# A helical minibinder against a MerR family regulator

The starting design is a 70-residue minibinder that lays its first two helices along a largely helical stretch of a MerR family transcriptional regulator from Desulfobacca acetoxidans. All structures and binding effects described here are computed; none has been measured.

Target sequence: MKDAAPLPEGGDSMAKYPQAPGKPGPPLFTRMVAAQLARVSLEFLSLCEAQDLLRPRELAGGEPGYSFEDIQRLVLIRRFHDLLGLDLEAVEVVLHLREQVLYLRARMEEMERRFTLKEKELLEEIESLRRRLAVLQE

Starting binder: MTDEELRRELIRFLIDDLIEEFEEIARRLPPPQRKRIVDVMVEIVEEAFGETDEPAFRYLLRALRRLRRR

Predicted complex (target, then binder):
Amino acid sequence: MKDAAPLPEGGDSMAKYPQAPGKPGPPLFTRMVAAQLARVSLEFLSLCEAQDLLRPRELAGGEPGYSFEDIQRLVLIRRFHDLLGLDLEAVEVVLHLREQVLYLRARMEEMERRFTLKEKELLEEIESLRRRLAVLQE
Amino acid sequence: MTDEELRRELIRFLIDDLIEEFEEIARRLPPPQRKRIVDVMVEIVEEAFGETDEPAFRYLLRALRRLRRR
């Protein structure tokens, strides 16, 4: 059961983010702290960097570092690699395709929201016209 | 064309584009890795759309499962 752990309950970090992810926030964490927070070795982090799965940016003090969003991505990389048995090349592919799926989901949600708003507006206009017609037919 | 029909057509276009990208990437991978990636992607799609009654969701899943069988 625990080894076949389902996708994380909630799946919030993966499913709830809107498709317009924008840029990650500023880098705030050194490489050592980021690795510690994601529960990976510095060696594993170095492999991810070599595969271009993560690219550090310069901290205010000039050291290489990562944002919170980068750490979330590193956690995903660890989970795909360790729990699902994917090598880092396969992890790169899965992360890319996952982003496309989440983009599609966000697009569908936006279209549904726009359609619902328009439908609500039309129903209100119809009801207003029906009330006016009822008054005129007395 | 109704607004609902237009919405469905746009969604189908986006899904077909996504399926083409899956197929393009799958051709670059060895078959054993392809099957594992498809299995992971089915889980991701089910989590992302699992509570949706949208027919497009089932269409996407069927396409992924066909890729697995090749």

Binder helix 1 runs from target Phe115 toward target Val93, following a hydrophobic stripe that includes Met108, Leu104, Val101 and Leu97. The binder then turns near the target's Gly85 to Asp87 loop, and helix 2 comes back along the same stripe. Each variant is made from the running best, initially this design, and its mutations are carried forward only if it improves the prediction.

## Along the hydrophobic stripe

Were the binder to take on Ile11Val and Glu43Phe, the predicted result would be a loss of binding. Valine still reaches target Met108, though with one carbon fewer, and neither side chain at binder position 43 settles against the target. Thinner packing or an exposed aromatic ring could be responsible, but the contacts do not say.

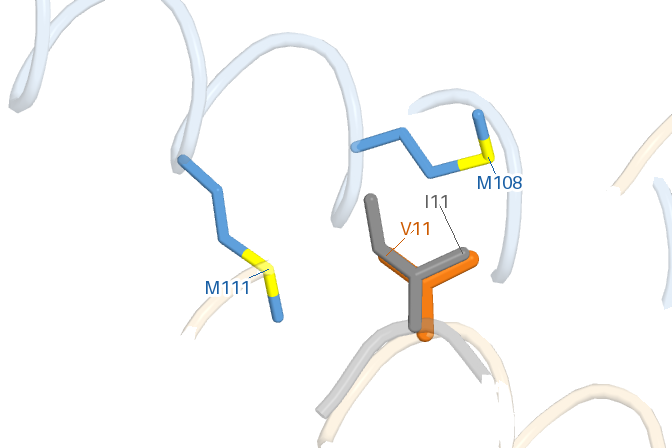
Ile11Val beside target Met108 and Met111, with the old side chain gray, the new one orange and target residues blue. Each close-up shows one of several predicted models, with close polar atoms joined by dashes; some don't hold up in repeat predictions, and the text doesn't count them.

The variant with Leu29Met, Phe49Trp and Glu54Ser is modelled as looser than the running best. Met29 finds target Val93, but Trp49 gives up the phenylalanine's contact with target Val101, and Ser54 no longer reaches target Met108. Those losses plausibly outweigh the gain.

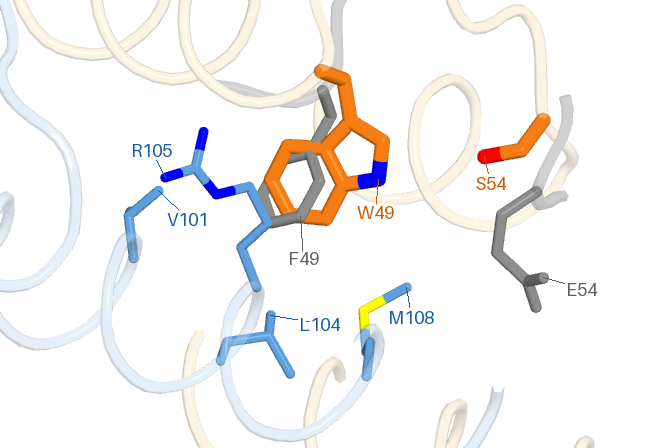
Phe49Trp and Glu54Ser with target Val101, Leu104, Arg105 and Met108.

By the model's reckoning, Ile25Leu, Met41Val and Val45Leu make a far weaker binder than the running best. The original residues cover target Val93, Val94, Leu97 and Val101, whereas the variant cannot be placed reliably. All three replacements are hydrophobic, which suggests that length and branching matter in this central patch.

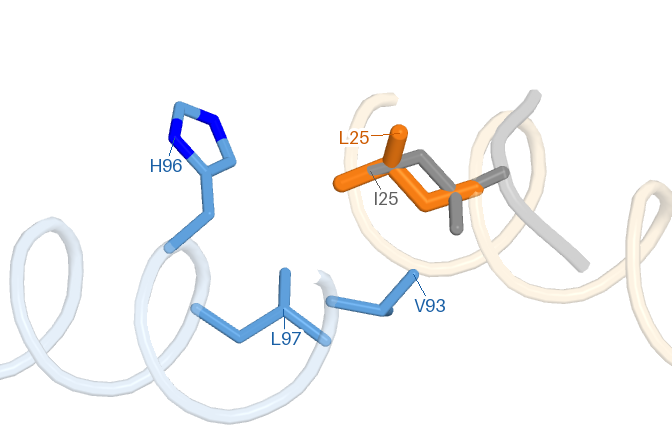
Ile25Leu with target Val93, His96 and Leu97.

With Phe22Asp and Val45Ser, the binder would be expected to suffer a large loss of binding. Phe22 rests on target Leu97 and Val45 on target Val101; after the mutations there is no dependable binding geometry. Burying a carboxylate and a hydroxyl there would probably cost them their water without offering polar partners in return.

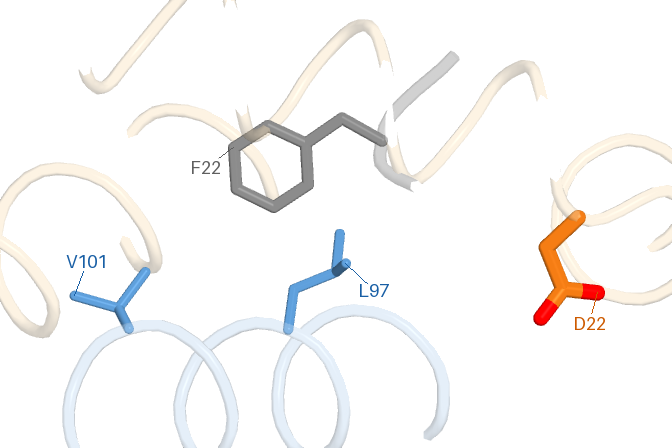
Phe22Asp, laid onto the earlier design's pose, with target Leu97 and Val101.

## Helix 1 and the turn beyond it

Asp3Arg, Glu21Asn and Leu29Phe together are predicted to bind more tightly than the running best, and all three are carried forward. Where Leu29 has no lasting contact, the larger Phe29 spreads over target Glu89, Ala90 and Val93. Asn21 trades the glutamate's hydrogen bond to target His96 for one to target Gln100, and lies against that residue too. Arg3, like the aspartate, only grazes the target. Both the added packing and the new polar pairing may help, though neither is tested alone.

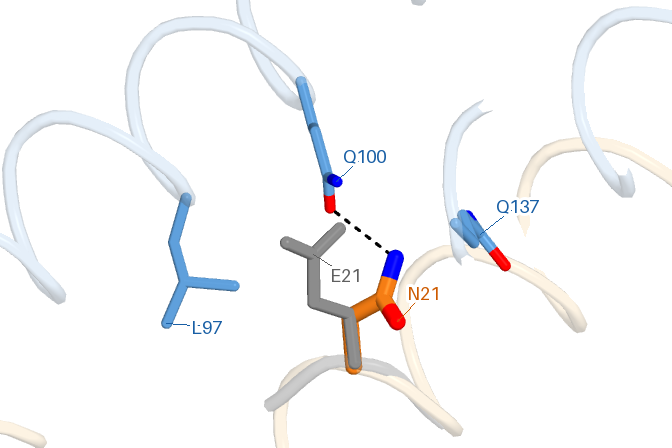
Glu21Asn with target Leu97 and Gln100, the old binder laid onto the new pose.

The model rates the Leu6Val and Arg28Lys variant a weaker binder than the running best. Binder position 6 stays out of the interface. Arg28, however, forms salt bridges with target Glu89 and Glu92 and leans on target Val93, and lysine keeps none of this. The broad guanidinium group probably spans those carboxylates in a way a single amine cannot.

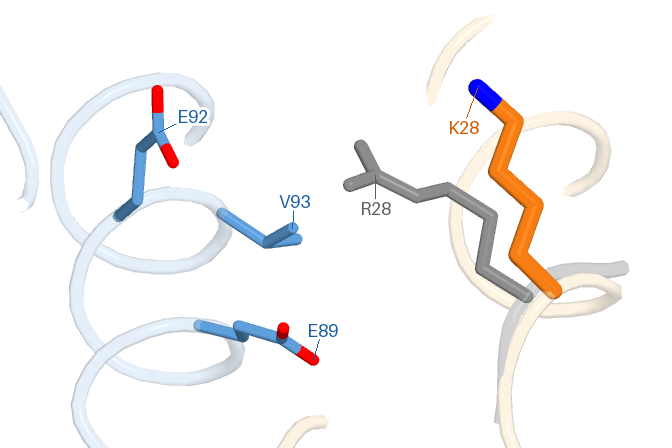
Arg28Lys with target Glu89, Glu92 and Val93.

Introducing Asn21Ile and Phe29Ile would bring a large drop in predicted binding. Ile21 still touches target Gln100, but its side chain cannot hydrogen-bond to it. Ile29 retains only target Val93 from the patch under the phenylalanine ring. Farther off, binder Ile15 and Glu54 lose their packing, so the disturbance seems to spread.

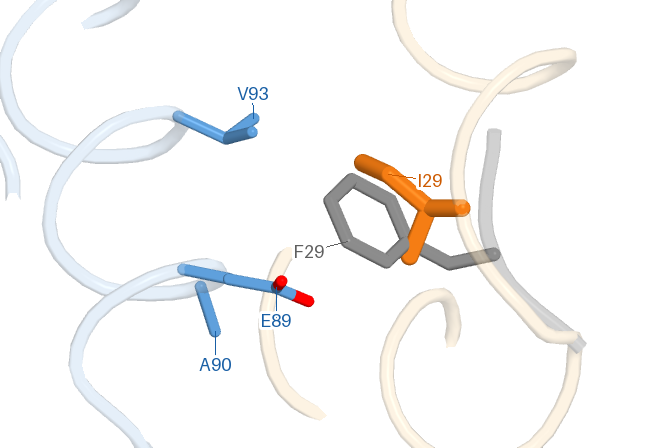
Phe29Ile with target Glu89, Ala90 and Val93.

For Arg3Lys with Glu24Pro, the computed outcome is a much looser binder than the running best. Both positions are at the fringe of the interface before and after, yet binder Asn21 lets go of target Gln100 and binder Ile25 shifts from target Leu97 to Val93. Proline lacks the backbone NH that a helix needs, so a distorted helix 1 is the likeliest explanation.

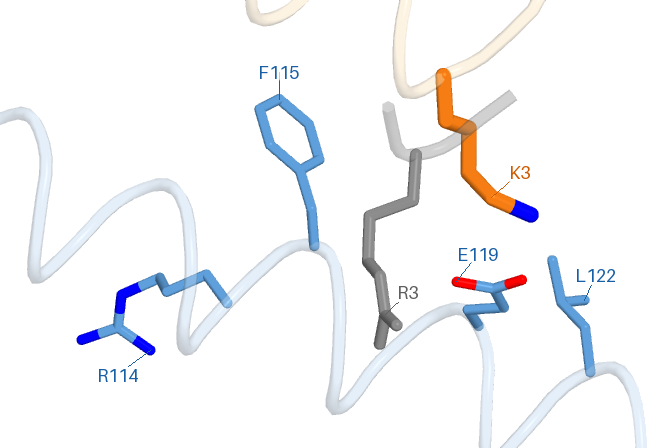
Arg3Lys with target Phe115, Glu119 and Leu122.

By the model's estimate, Phe29Leu, Gln33Met and Arg36Lys give a far weaker binder than the running best. Leu29 merely brushes target Val93. Met33 exchanges a hydrogen bond to target Asp87 for packing on target Ala90, while Lys36 lies against target Leu86 without the arginine's bond to the backbone of target Gly85. The ring and the hydrogen bonds go together, so the blame cannot be divided.

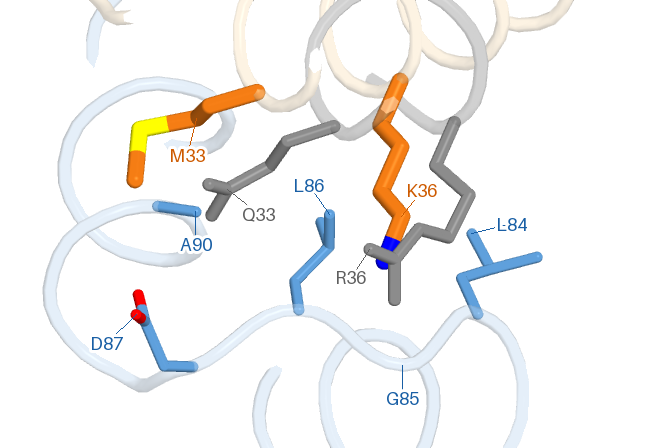
Arg36Lys and Gln33Met with target Gly85, Leu86, Asp87 and Ala90.

## Both helices around target Leu104 and Arg105

Were the binder to adopt Asn21Gln, Glu43Leu and Phe49Val, predicted binding would fall sharply. Gln21 carries the same amide one methylene farther out and misses the hydrogen bond to target Gln100. Val49 appears too short to reach target Leu104, Arg105 and Met108, all of which Phe49 covers. Leu43 loses only a glancing contact with target Tyr17.

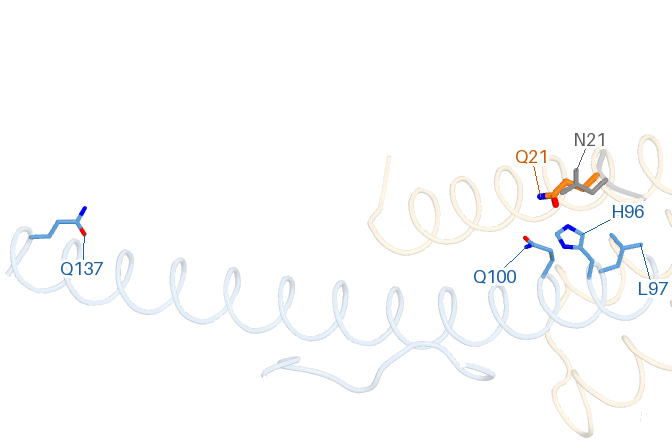
Asn21Gln with target His96, Leu97 and Gln100.

The Phe13Met, Ile44Thr and Glu51Asp variant is predicted to be looser than the running best. The local contacts do not explain this: Met13 stays off the target, Thr44 keeps target Arg98 and adds Val101, and Asp51 gains a salt bridge to target Arg105. The cost may lie in placing a hydroxyl among hydrophobic neighbours, or in packing lost by binder Asn21 and Met41.

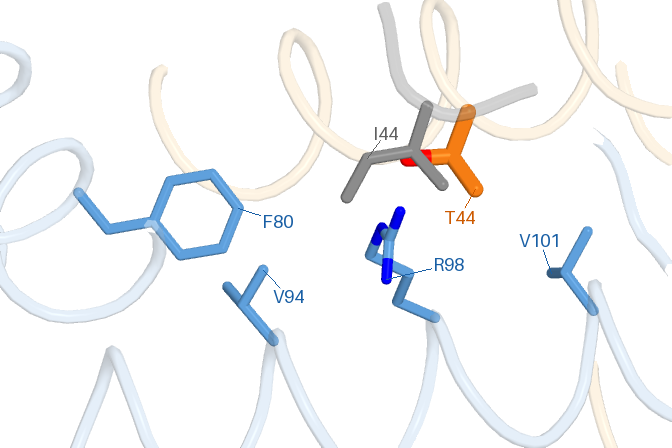
Ile44Thr with target Phe80, Val94, Arg98 and Val101.

As the model has it, Phe29Tyr, Glu47Tyr and Ala48Leu make a much weaker binder than the running best. Beforehand, Phe29 covers the patch around target Ala90, Glu47 rests on target Tyr17, and Ala48 just meets target Val101, Leu102 and Arg105. Every replacement is larger, so crowding is possible, but the variant's placement is too uncertain to show it.

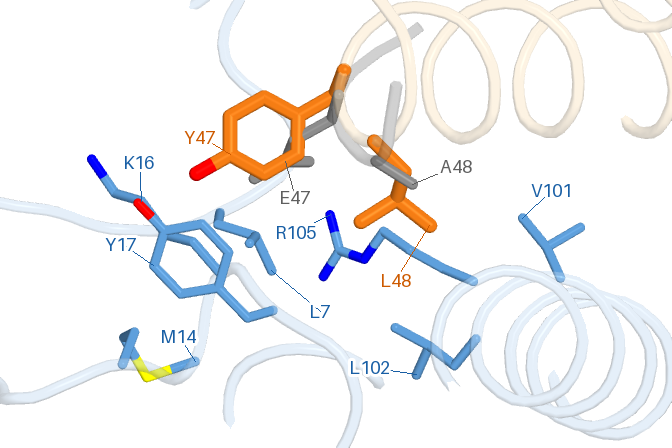
Glu47Tyr and Ala48Leu with target Tyr17, Val101, Leu102 and Arg105.

Taking on Leu10Val, Leu14Ile and Ala48Gly would cost the binder a great deal of its predicted binding. Leu10 normally sits on target Met111, and Leu14 on target Leu104 and Arg107; the variant yields no trustworthy complex. Beta-branched residues and glycine favor helices less than leucine and alanine do, so both fold and fit may suffer.

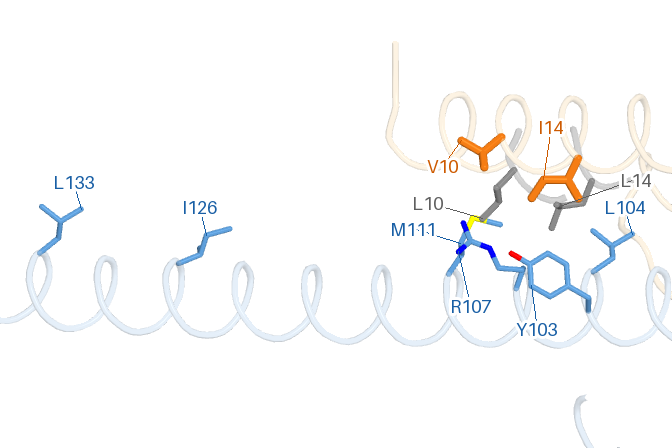
Leu14Ile and Leu10Val with target Leu104, Arg107 and Met111.

## The target loop and helix 1's packing face

Phe22Val with Gln33Met is computed to be tighter than the running best, and both mutations are kept. Val22 maintains the contact with target Leu97. Met33 gives up the glutamine's hydrogen bond and lies across target Leu86, Asp87 and Ala90, while binder Glu43 gains a salt bridge to target Arg79. Met33 also appears in the poorly rated variant lacking Phe29 and Arg36, so its value may depend on those neighbours, or Val22 may supply the gain.

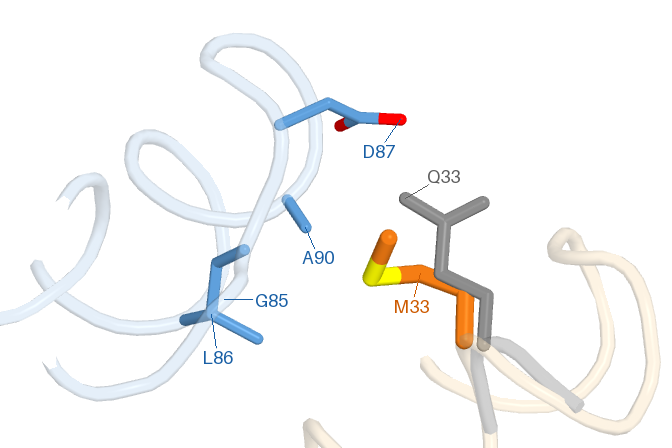
Gln33Met with target Gly85, Leu86, Asp87 and Ala90.

The model judges the Ile11Val and Met33Ser variant a far weaker binder than the running best. The small, polar Ser33 abandons the methionine's whole patch, and Val11 keeps target Met108 but loses Met111. Both variants containing Val11 fare badly, which hints that isoleucine's extra reach is useful, although the mutation never comes alone.

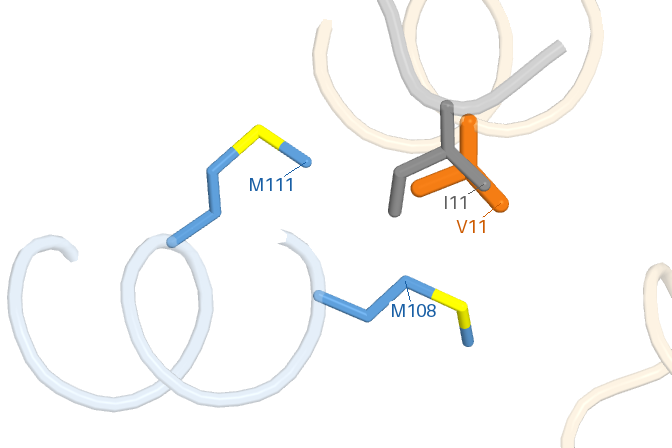
Ile11Val with target Met108 and Met111.

If the binder acquired Leu18Ala and Arg36Asn, the expected result would be a large loss of binding. Ala18 falls short of target Gln100 and Val101, where the leucine packs, and binder Glu43 loses its salt bridge. Since Asn36 preserves the hydrogen bond to the backbone of target Gly85, a gap at binder position 18 is the more obvious suspect.

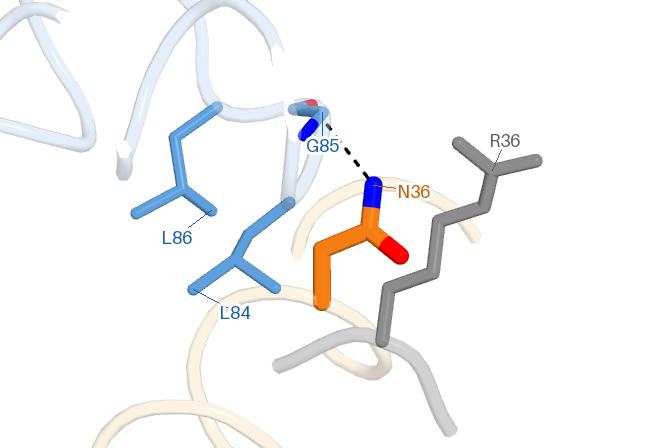
Arg36Asn with target Leu84, Gly85 and Leu86.

Glu4Asp, Leu18Gln and Met41Glu give a variant modelled as much looser than the running best. Gln18 moves from target Gln100 and Val101 to Leu104, and Glu41 only skims target Leu97, against which the methionine packs. Asp4 loses a faint contact with target Phe115. Polar and charged groups again seem ill suited to the middle of the stripe.

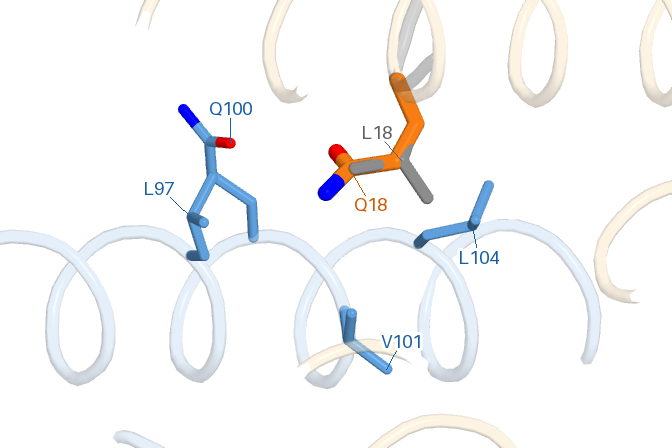
Leu18Gln with target Gln100, Val101 and Leu104, the old binder laid onto the new pose.

By the model's reckoning, the Arg7Lys, Leu18Trp and Ala48Ile variant binds about as well as the running best, which therefore stands. Lys7 keeps the arginine's salt bridge to target Glu112. Trp18 retains the leucine's contacts, adds target Tyr17 and Leu104, and hydrogen-bonds to target Gln100. Ile48 packs against target Val101, Leu102 and Arg105 while keeping a backbone hydrogen bond to the last, so bulk can be accommodated there. Binder Ile11, Leu14 and Ile15 each lose packing, however, which may cancel the gains.

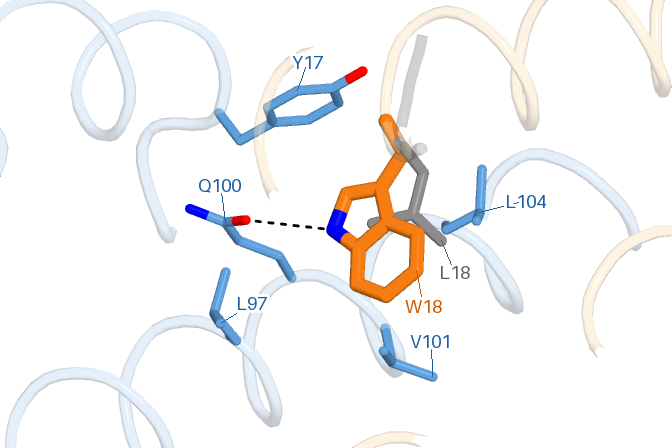
Leu18Trp with target Tyr17, Gln100, Val101 and Leu104, the old binder laid onto the new pose.

## The interface as a whole

The best design overall carries Asp3Arg, Glu21Asn, Phe22Val, Leu29Phe and Gln33Met. It is predicted to bind far better than the start, and its interface is modelled with confidence.

Final binder: MTREELRRELIRFLIDDLIENVEEIARRFPPPMRKRIVDVMVEIVEEAFGETDEPAFRYLLRALRRLRRR

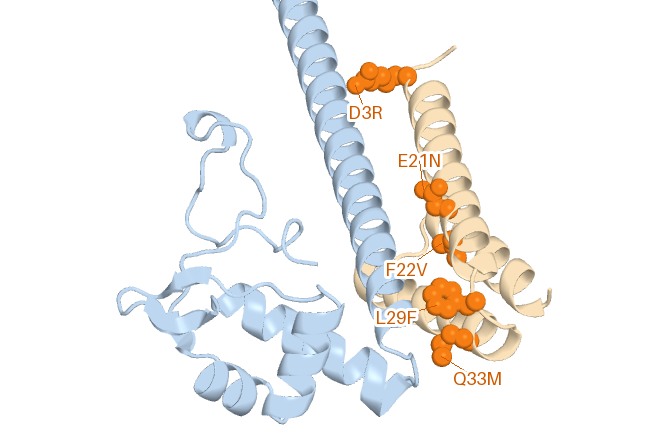
The final complex, with the target pale blue, the binder pale orange and side chains that differ from the start as orange spheres.

The predictions favor continuous, well-fitted hydrophobic cover of the target's stripe from Val93 to Met111. On binder helix 1 this comes from Leu10, Ile11, Leu14, Ile15, Leu18, Val22 and Ile25, and on helix 2 from Ile37, Met41, Ile44, Val45 and Phe49, with Val40 extending the cover to target Phe80 and Leu84. Binder position 18 seems to need a hydrophobe at least as large as leucine, whereas position 22 manages with valine. Around the turn, the favored pair is phenylalanine at 29 and methionine at 33, both meeting target Ala90.

At the rim, the favored design uses polar side chains of suitable reach: binder Asn21 for target Gln100, Arg36 for the backbone of target Gly85, Glu43 for target Arg79, and a positive charge at position 7 for target Glu112. Arginine also appears preferable to lysine at binder position 28.

The predictions argue against polar or charged replacements over the stripe, proline within helix 1, and small aliphatic residues in place of binder Phe29 or Phe49. Even conservative hydrophobic swaps deserve caution. Because every variant combines mutations, these preferences for individual positions remain inferences.